# Fitting a minibinder to staphylococcal TRAP

A phenylalanine juts from a helix of the Staphylococcus signal transduction protein TRAP, close to an exposed strand edge. An 81-residue minibinder meets this site with a helix and strands of its own.

Target sequence: MITINAIMKVNPAQRENYLELVKPLVEGANNEPGSLFYQHFEQTNEPNTFAFIERYEDEAAVEAHNNSAHFQQFFKEVSQYLVEKPEIKVLQDKA

Starting binder: NDLEELLEKEMKLFPKYSMMPMRLFREKMEKAKGDGTGELKFTLPFFFFSIEFIFKVSGMSKEEREELEKELEEIKKEMNQ

Here is the predicted structure of the unmutated complex.
């Protein structure tokens, strides 16, 4: 099992554009057979700071997600909405 | 434009390299025969974001961990050619 956390700090002026971009990503990711958990959260004390919390069966499941149309579209468009480079952390779990 | 070309390049690099550190770590852990403990952090930098891997290296000797670190750096060098 692989756990991925991504922190996205969004320009407040672009909040709605960012949230619209996220919708098809989350929907598509939750329809992937190797995706065990895929949710998007906002930090309660820091508006416009969001987290993706993701869990996958294995490396192949992560690669399938990274090659998906819904991820590629998000990847192509998201940087224009951000105030800084995203932080992504990857951990491998046995469970 | 130049940013669009760079983005398109990274969209190709990301699927190729994003999981190479994890595969290397798994292979090394399967062969590890040491009794070490701890974590190893490794960052794979891209232009538009970076990926930090957090590896639990329990069961690796210091020599096995050092070899892993060296091979991880080779992945980073190859990606940045």
């Amino acid at each position: 099992m692989i756990t991925i956390n991504a922190i996205m700090k969004v320009n407040p002026a672009q909040r709605e554009n960012y949230l619209e971009l996220v919708k098809p990503l989350v929907e598509g990711a939750n329809n992937e057979p190797g995706s065990l958990f895929y949710q998007h959260f906002e930090q309660t004390n820091e508006p416009n700071t969001f987290a993706f919390i993701e869990r996958y069966e294995d490396e192949a499941a992560v690669e399938a997600h990274n090659n998906s149309a819904h991820f590629q579209q998000f990847f192509k468009e998201v940087s224009q909405y951000l105030v800084e480079k995203p932080e992504i952390k990857v951990l491998q779990d046995k469970a | 434009n130049d940013l669009e070309e760079l983005l398109e390049k990274e969209m190709k690099l990301f699927p190729k390299y994003s999981m190479m550190p994890m595969r290397l770590f798994r292979e090394k852990m399967e062969k590890a025969k040491g009794d070490g403990t701890g974590e190893l952090k490794f960052t794979l930098p891209f232009f538009f974001f970076s990926i930090e891997f957090i590896f639990k290296v329990s069961g690796m000797s210091k020599e096995e961990r050092e070899e892993l670190e060296k091979e991880l750096e080779e992945i980073k060098k190859e990606m940045n050619q």

Nothing here is measured in a lab: every structure and outcome is computed. Each variant is compared with the baseline, the best design so far, which changes only where stated. All mutations are in the binder.

## 1. S50→L

S50, in the binder's second strand, pairs its backbone with target I88. Would S50→L make a stronger or a weaker candidate for binding?

Prediction: Much weaker, it seems. No reliable bound arrangement emerges. Leucine could form the same backbone bond, so its extra bulk may be the problem.

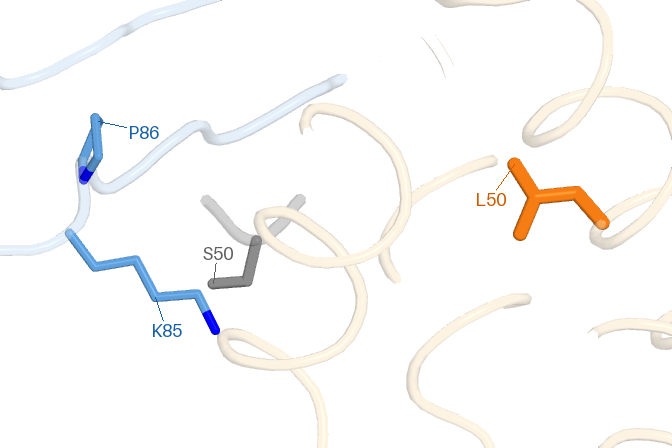
S50→L on the baseline pose near target K85 and P86, with the old side chain gray, the new one orange and target residues blue. Only one of the repeated predictions is pictured each time, with dashes for its possible hydrogen bonds; some don't hold up in repeat predictions, and the text doesn't count them.

## 2. F53→W

F53, also in the second strand, rests against target V90. Is F53→W better than, worse than or the same as the baseline for binding?

Prediction: Worse. Tryptophan still reaches V90, but binder I51 loses its contact with that valine. The larger ring probably disturbs the fit of its neighbor.

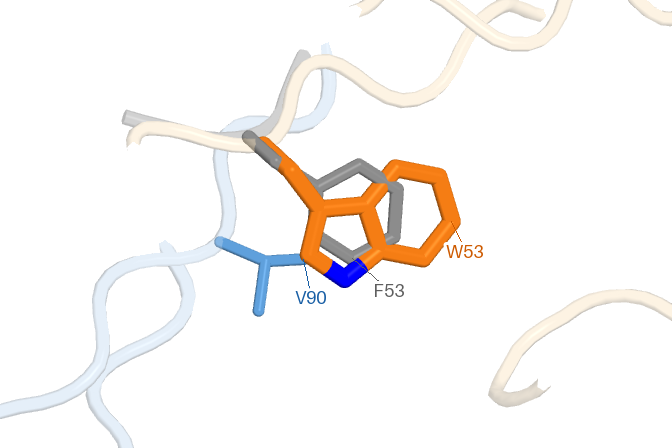
F53→W beside target V90.

## 3. F25→Q

F25, in the binder's first helix, only grazes target Q92. Does F25→Q retain less predicted affinity than the baseline?

Prediction: No, it retains about the same. Glutamine grazes Q92 too. Binder M22 gains contacts with target I2, V90 and Q92, while binder I51 loses V90, and these shifts may offset each other.

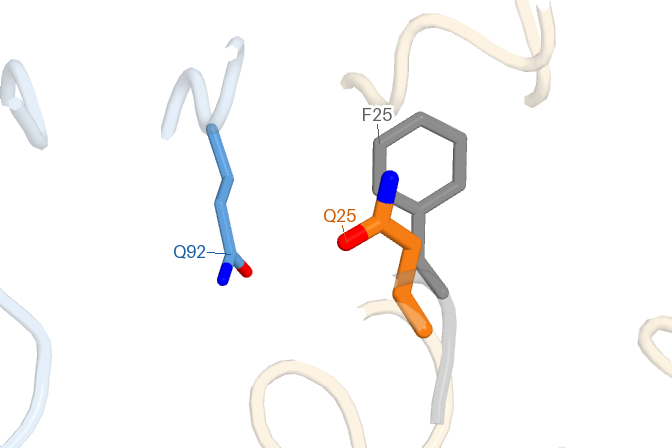
F25→Q beside target Q92.

## 4. F49→R

F49, in the second strand, nestles among target F75, P86 and I88. Should F49→R be avoided?

Prediction: Yes, modelled binding drops sharply, and the binder cannot be placed with confidence. This nonpolar patch between the target's helix and strand probably offers little to compensate for burying a charge.

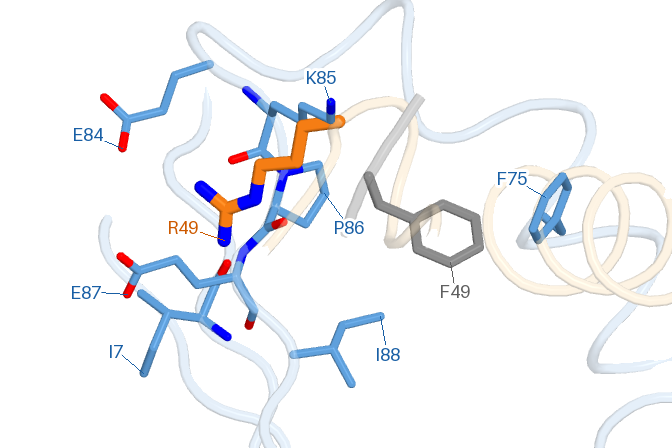
F49→R on the baseline pose, with target F75, P86 and I88 among the surrounding residues.

## 5. S18→A/I51→M/F53→K

S18 in the first helix hydrogen-bonds to target N66, while strand residues I51 and F53 cover target V90. Would S18→A/I51→M/F53→K be a stronger or a weaker candidate?

Prediction: Far weaker, it seems, with no dependable complex. Putting lysine beside the hydrophobic V90 is a plausible cause, but the three effects cannot be separated.

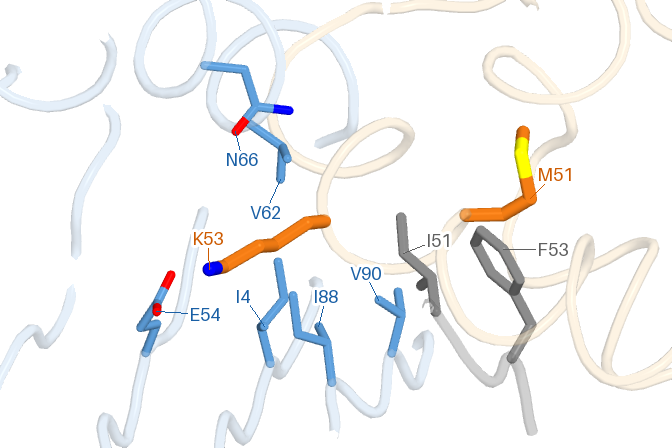
I51→M/F53→K on the baseline pose, near target V62, I88 and V90.

## 6. S18→N

Here S18, the hydrogen-bond partner of target N66, changes alone. Is S18→N better, worse or the same for binding?

Prediction: About the same. Asparagine keeps the bond to N66, although binder L7 loses touch with target F75. Either small polar side chain appears to serve here.

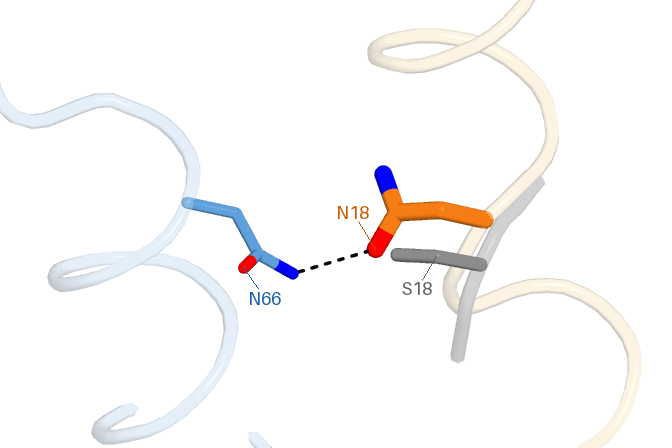
S18→N beside target N66.

## 7. F46→E

F46, in the binder's first strand, hydrogen-bonds through its backbone to target K85. Does F46→E retain less predicted affinity than the baseline?

Prediction: Yes, far less, and no trustworthy pose remains. The backbone contact does not explain this. The ring may support the binder's own fold, a job poorly suited to glutamate.

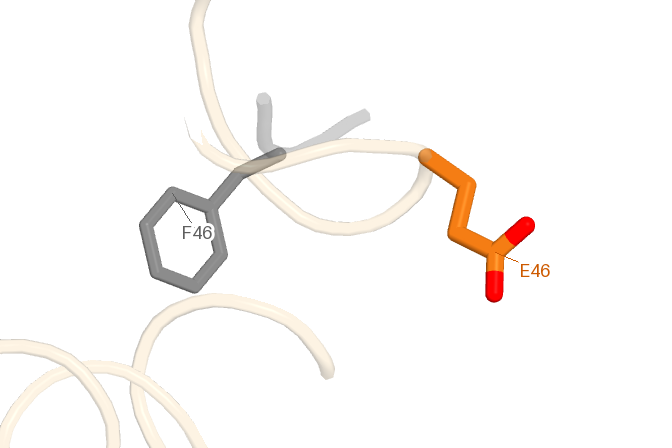
F46→E on the baseline pose, with no target residue near enough to draw.

## 8. K56→N

K56, in the second strand, has no lasting contact with the target. Should K56→N be avoided?

Prediction: No, it boosts modelled binding. Asparagine has no steady partner in this variant either, but binder P15 now meets target N66, and binder M19 meets target V90. The benefit may be indirect. K56→N joins the baseline.

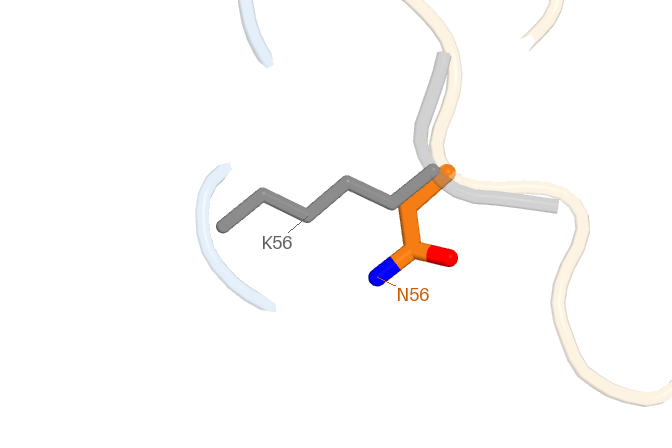
K56→N, with no target residue near enough to draw.

## 9. M11→F

M11, in the first helix, lies against target F75 and K76. Would M11→F make a stronger or a weaker candidate?

Prediction: Weaker, it seems. The ring touches target Q72 and F75 but not K76. Binder L7 loses both F75 and K76, and binder P15 loses target N66. With these neighbors, the rigid ring may shift how the helix sits.

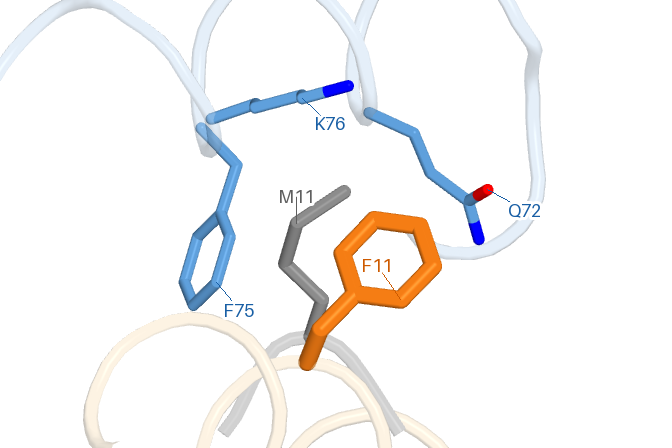
M11→F among target Q72, F75 and K76.

## 10. E52→W

E52, in the second strand, pairs its backbone with target I88 and V90. Is E52→W better, worse or the same for binding?

Prediction: Far worse. The binder finds no convincing position. Tryptophan could in principle keep the backbone bonds, so its large ring may obstruct the close approach of the strands.

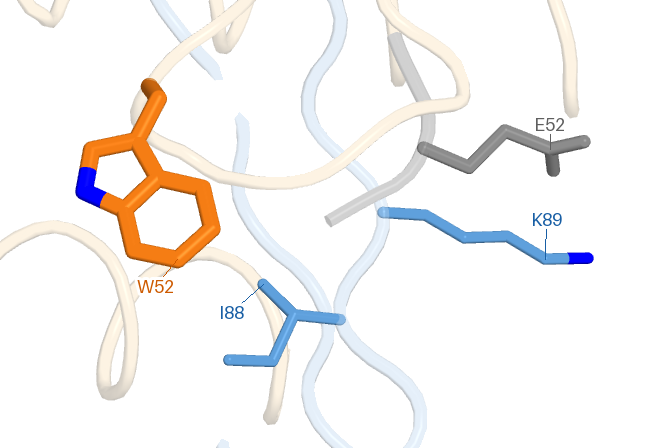
E52→W on the baseline pose, near target I88 and K89.

## 11. F25→H

Binder F25 still just brushes target Q92. Does F25→H retain less predicted affinity than the baseline?

Prediction: Yes, it retains less. Histidine also brushes Q92. Binder M22 gains target I2 and V90, but the contacts that arrived with K56→N disappear. Since glutamine is neutral on the earlier baseline, a shift in helix packing is a likelier cause than polarity alone.

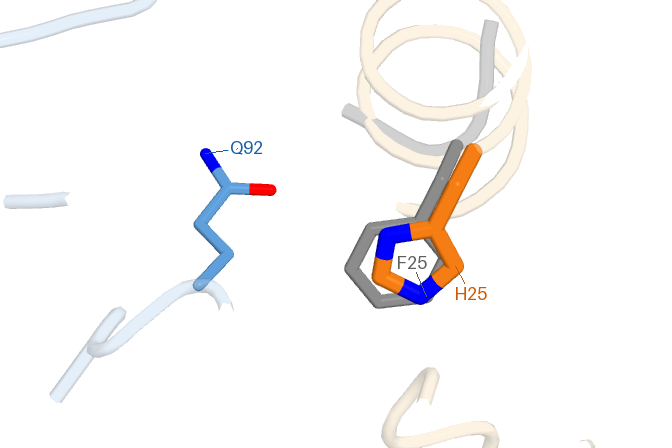
F25→H beside target Q92.

## 12. P15→K

P15 sits within the first helix, against target N66. Should P15→K be avoided?

Prediction: No, it greatly boosts expected binding. Lysine lies along target Q72 and hydrogen-bonds to it. Binder M22 gains target V62, V90 and Q92, while binder L7, M11 and S18 give up target F75, K76 and N66, respectively. Removing proline may relax the helix, and lysine's reach may add to the benefit. P15→K is carried forward.

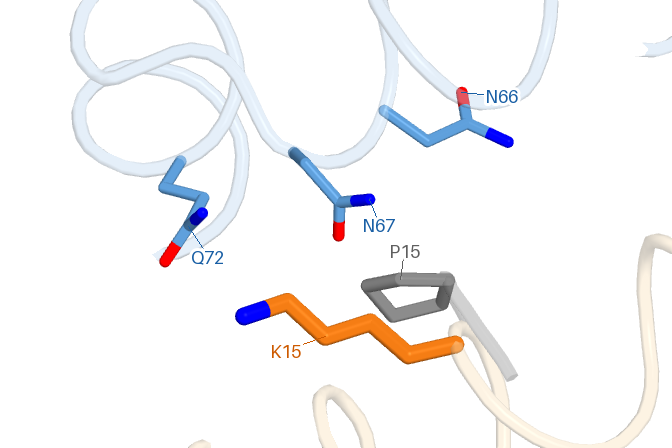
P15→K with target N66, N67 and Q72.

## 13. K15→Q/M22→V/F48→D

Binder K15 bonds to target Q72, M22 in the same helix touches target I2, V62, V90 and Q92, and loop residue F48 leans on target S79. Would K15→Q/M22→V/F48→D be a stronger or a weaker candidate?

Prediction: Weaker, it seems. Glutamine bonds instead to target N67 and the N66 backbone, valine reaches only target I2 and E59, and aspartate merely skims the surface. Binder F46 and N56 lose hydrogen bonds to target K85 and D93. Reduced nonpolar coverage may matter, though no single mutation can be blamed.

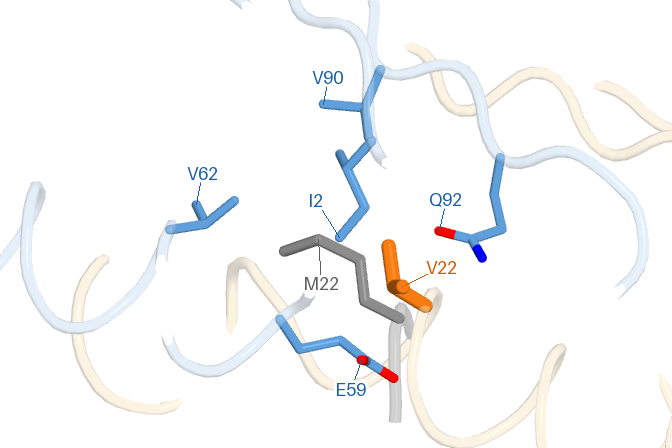
M22→V with target I2, E59, V62, V90 and Q92.

## 14. E10→F/M22→Y/F49→V

Binder E10 and F49 both touch target F75, with F49 also reaching P86 and I88, and binder M22 covers the patch around target V90. Is E10→F/M22→Y/F49→V better, worse or the same for binding?

Prediction: Far worse, with no reliable placement. Valine may underfill the space F49 occupies, or tyrosine may be too rigid to replace M22, but neither is tested alone.

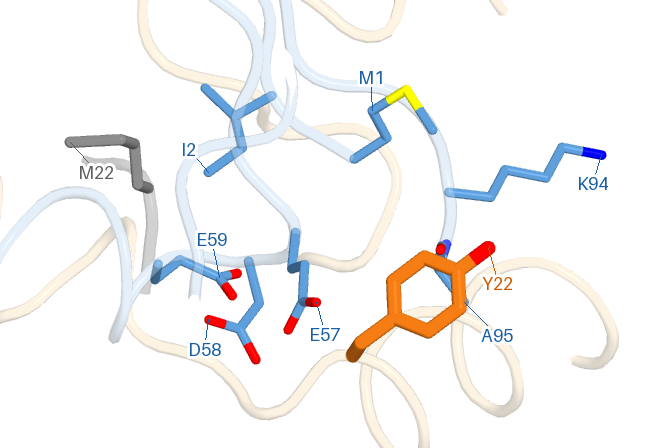
M22→Y on the baseline pose, near target I2, E59 and K94.

## 15. M11→F/L13→K/P45→E

Binder M11 now touches target Q72 and F75. L13 in the first helix and P45 in the first strand have no steady target partners. Does M11→F/L13→K/P45→E retain less predicted affinity than the baseline?

Prediction: No, it holds more. F11 fits against target F71, Q72 and F75, E45 forms a salt bridge with target K85, and K13 makes no lasting contact. M11→F alone is harmful in variant 9, so either the ring fits better with P15 gone or its companions outweigh its cost. All three mutations enter the baseline.

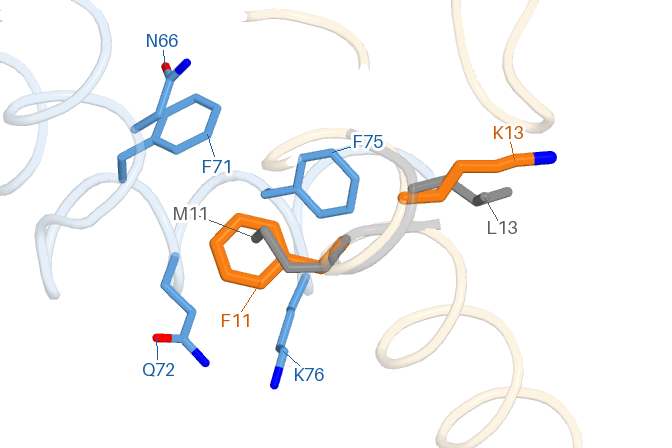
M11→F/L13→K with target N66, F71, Q72, F75 and K76.

## 16. L7→I

L7, early in the first helix, rests on target K76. Should L7→I be avoided?

Prediction: Not necessarily; it looks neutral. Isoleucine touches target F75 as well as K76 without a clear benefit, suggesting that these similar side chains do much the same job. The baseline keeps L7.

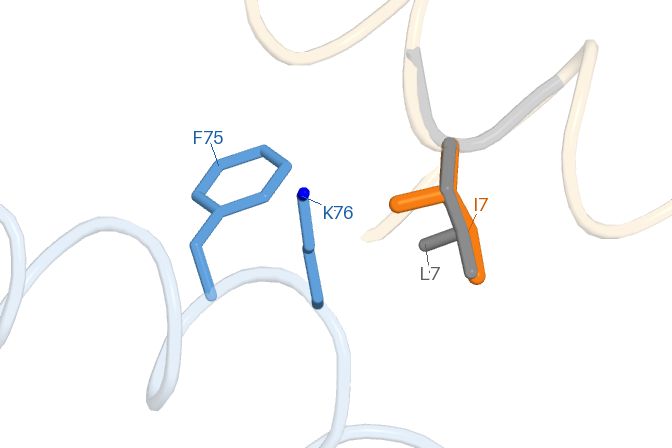
L7→I beside target F75 and K76.

## 17. L7→Q/M19→H/S58→W

Binder L7 touches target K76, helix residue M19 lies across target E59, V62 and E63, and loop residue S58 grazes target K94. Would L7→Q/M19→H/S58→W be a stronger or a weaker candidate?

Prediction: Weaker, it seems. Glutamine hydrogen-bonds to the K76 backbone, histidine keeps only E63, and tryptophan still hardly reaches K94. Binder M22 picks up E59. Losing methionine's broad contact may contribute, but its effect is not isolated.

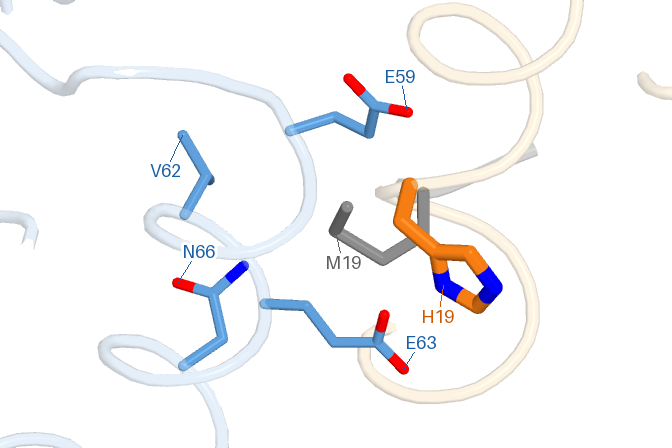
M19→H with target E59, V62, E63 and N66.

## 18. I51→F/E52→M/I54→V

Binder I51 covers target I88 and V90. E52 pairs with their backbones, near the like charge of target E87, while I54 pairs with target V90 and Q92 and touches L91. Is I51→F/E52→M/I54→V better, worse or the same for binding?

Prediction: Far worse. No credible complex forms. Any relief of charge repulsion is apparently outweighed, perhaps because the reshaped strand no longer fits the target's edge.

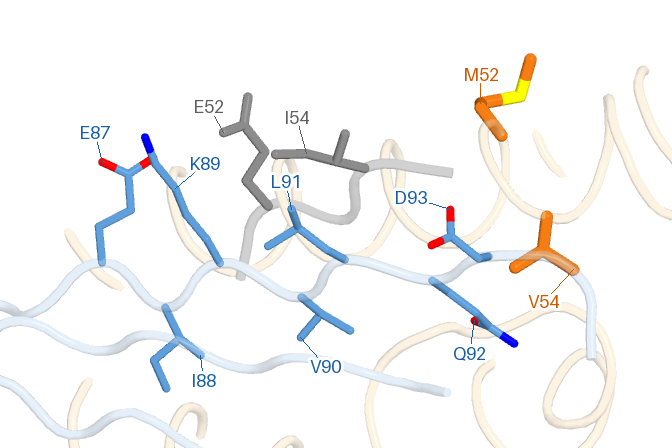
E52→M/I54→V on the baseline pose, along target E87 through D93.

## 19. F11→L/F14→H/R26→I

In the first helix, F11 and F14 both meet target F71 and F75, and R26 forms a salt bridge with target E59. Does F11→L/F14→H/R26→I retain less predicted affinity than the baseline?

Prediction: Yes, far less. Leucine keeps only F75, and histidine has no steady contact. Isoleucine touches target I2, E59, V62 and V90 but cannot form the bridge, and binder L7, M19 and M22 also lose contacts. The broken aromatic cluster and the lost charge pair may both contribute.

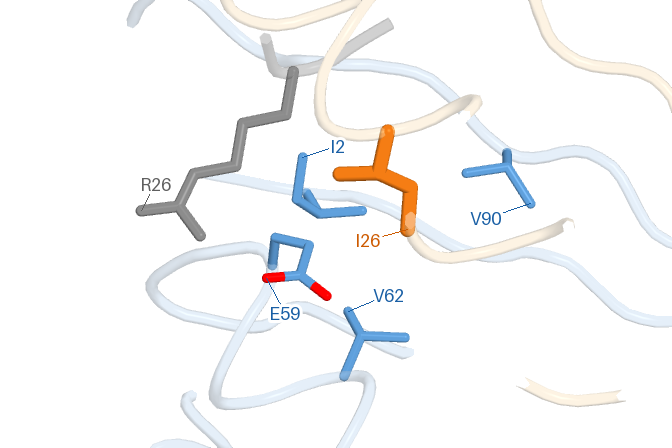
R26→I near target I2, E59, V62 and V90, with the old binder laid onto the new pose.

## What TRAP wants from a binder

The best design in the series is variant 15, which carries M11→F/L13→K/P15→K/P45→E/K56→N. It has a confidently modelled interface and is predicted to bind far better than the start.

Final binder: NDLEELLEKEFKKFKKYSMMPMRLFREKMEKAKGDGTGELKFTLEFFFFSIEFIFNVSGMSKEEREELEKELEEIKKEMNQ

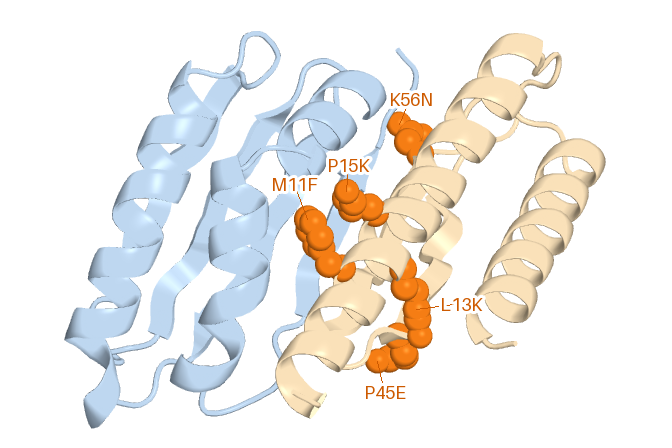
The final complex, with the target pale blue, the binder pale orange and side chains that differ from the start as orange spheres.

The predictions favor a binder strand that pairs with the target edge from P86 to Q92, using the backbones of S50, E52, I54 and N56. Between these, hydrophobic F49, I51 and F53 cover target F75, P86, I88 and V90. Charge at binder position 49, glutamate at 46 and the bulkier replacements tried at 50, 52 and 53 are all disfavored.

Along the binder's helix, the predictions favor lysine over proline at 15. The best design also sets aromatic rings at 11 and 14 against target F71 and F75, and flexible methionines at 19 and 22 around target V62. Support for these four comes from combined mutations, and F11 is unfavorable alone on a baseline that still has P15.

Around this nonpolar center, the favored design matches charges, with binder R23 and R26 facing target E63 and E59, and binder E45 facing target K85. Overall, the predictions favor keeping that center hydrophobic, leaving the paired strand uncrowded and placing charged side chains where the target offers an opposite charge.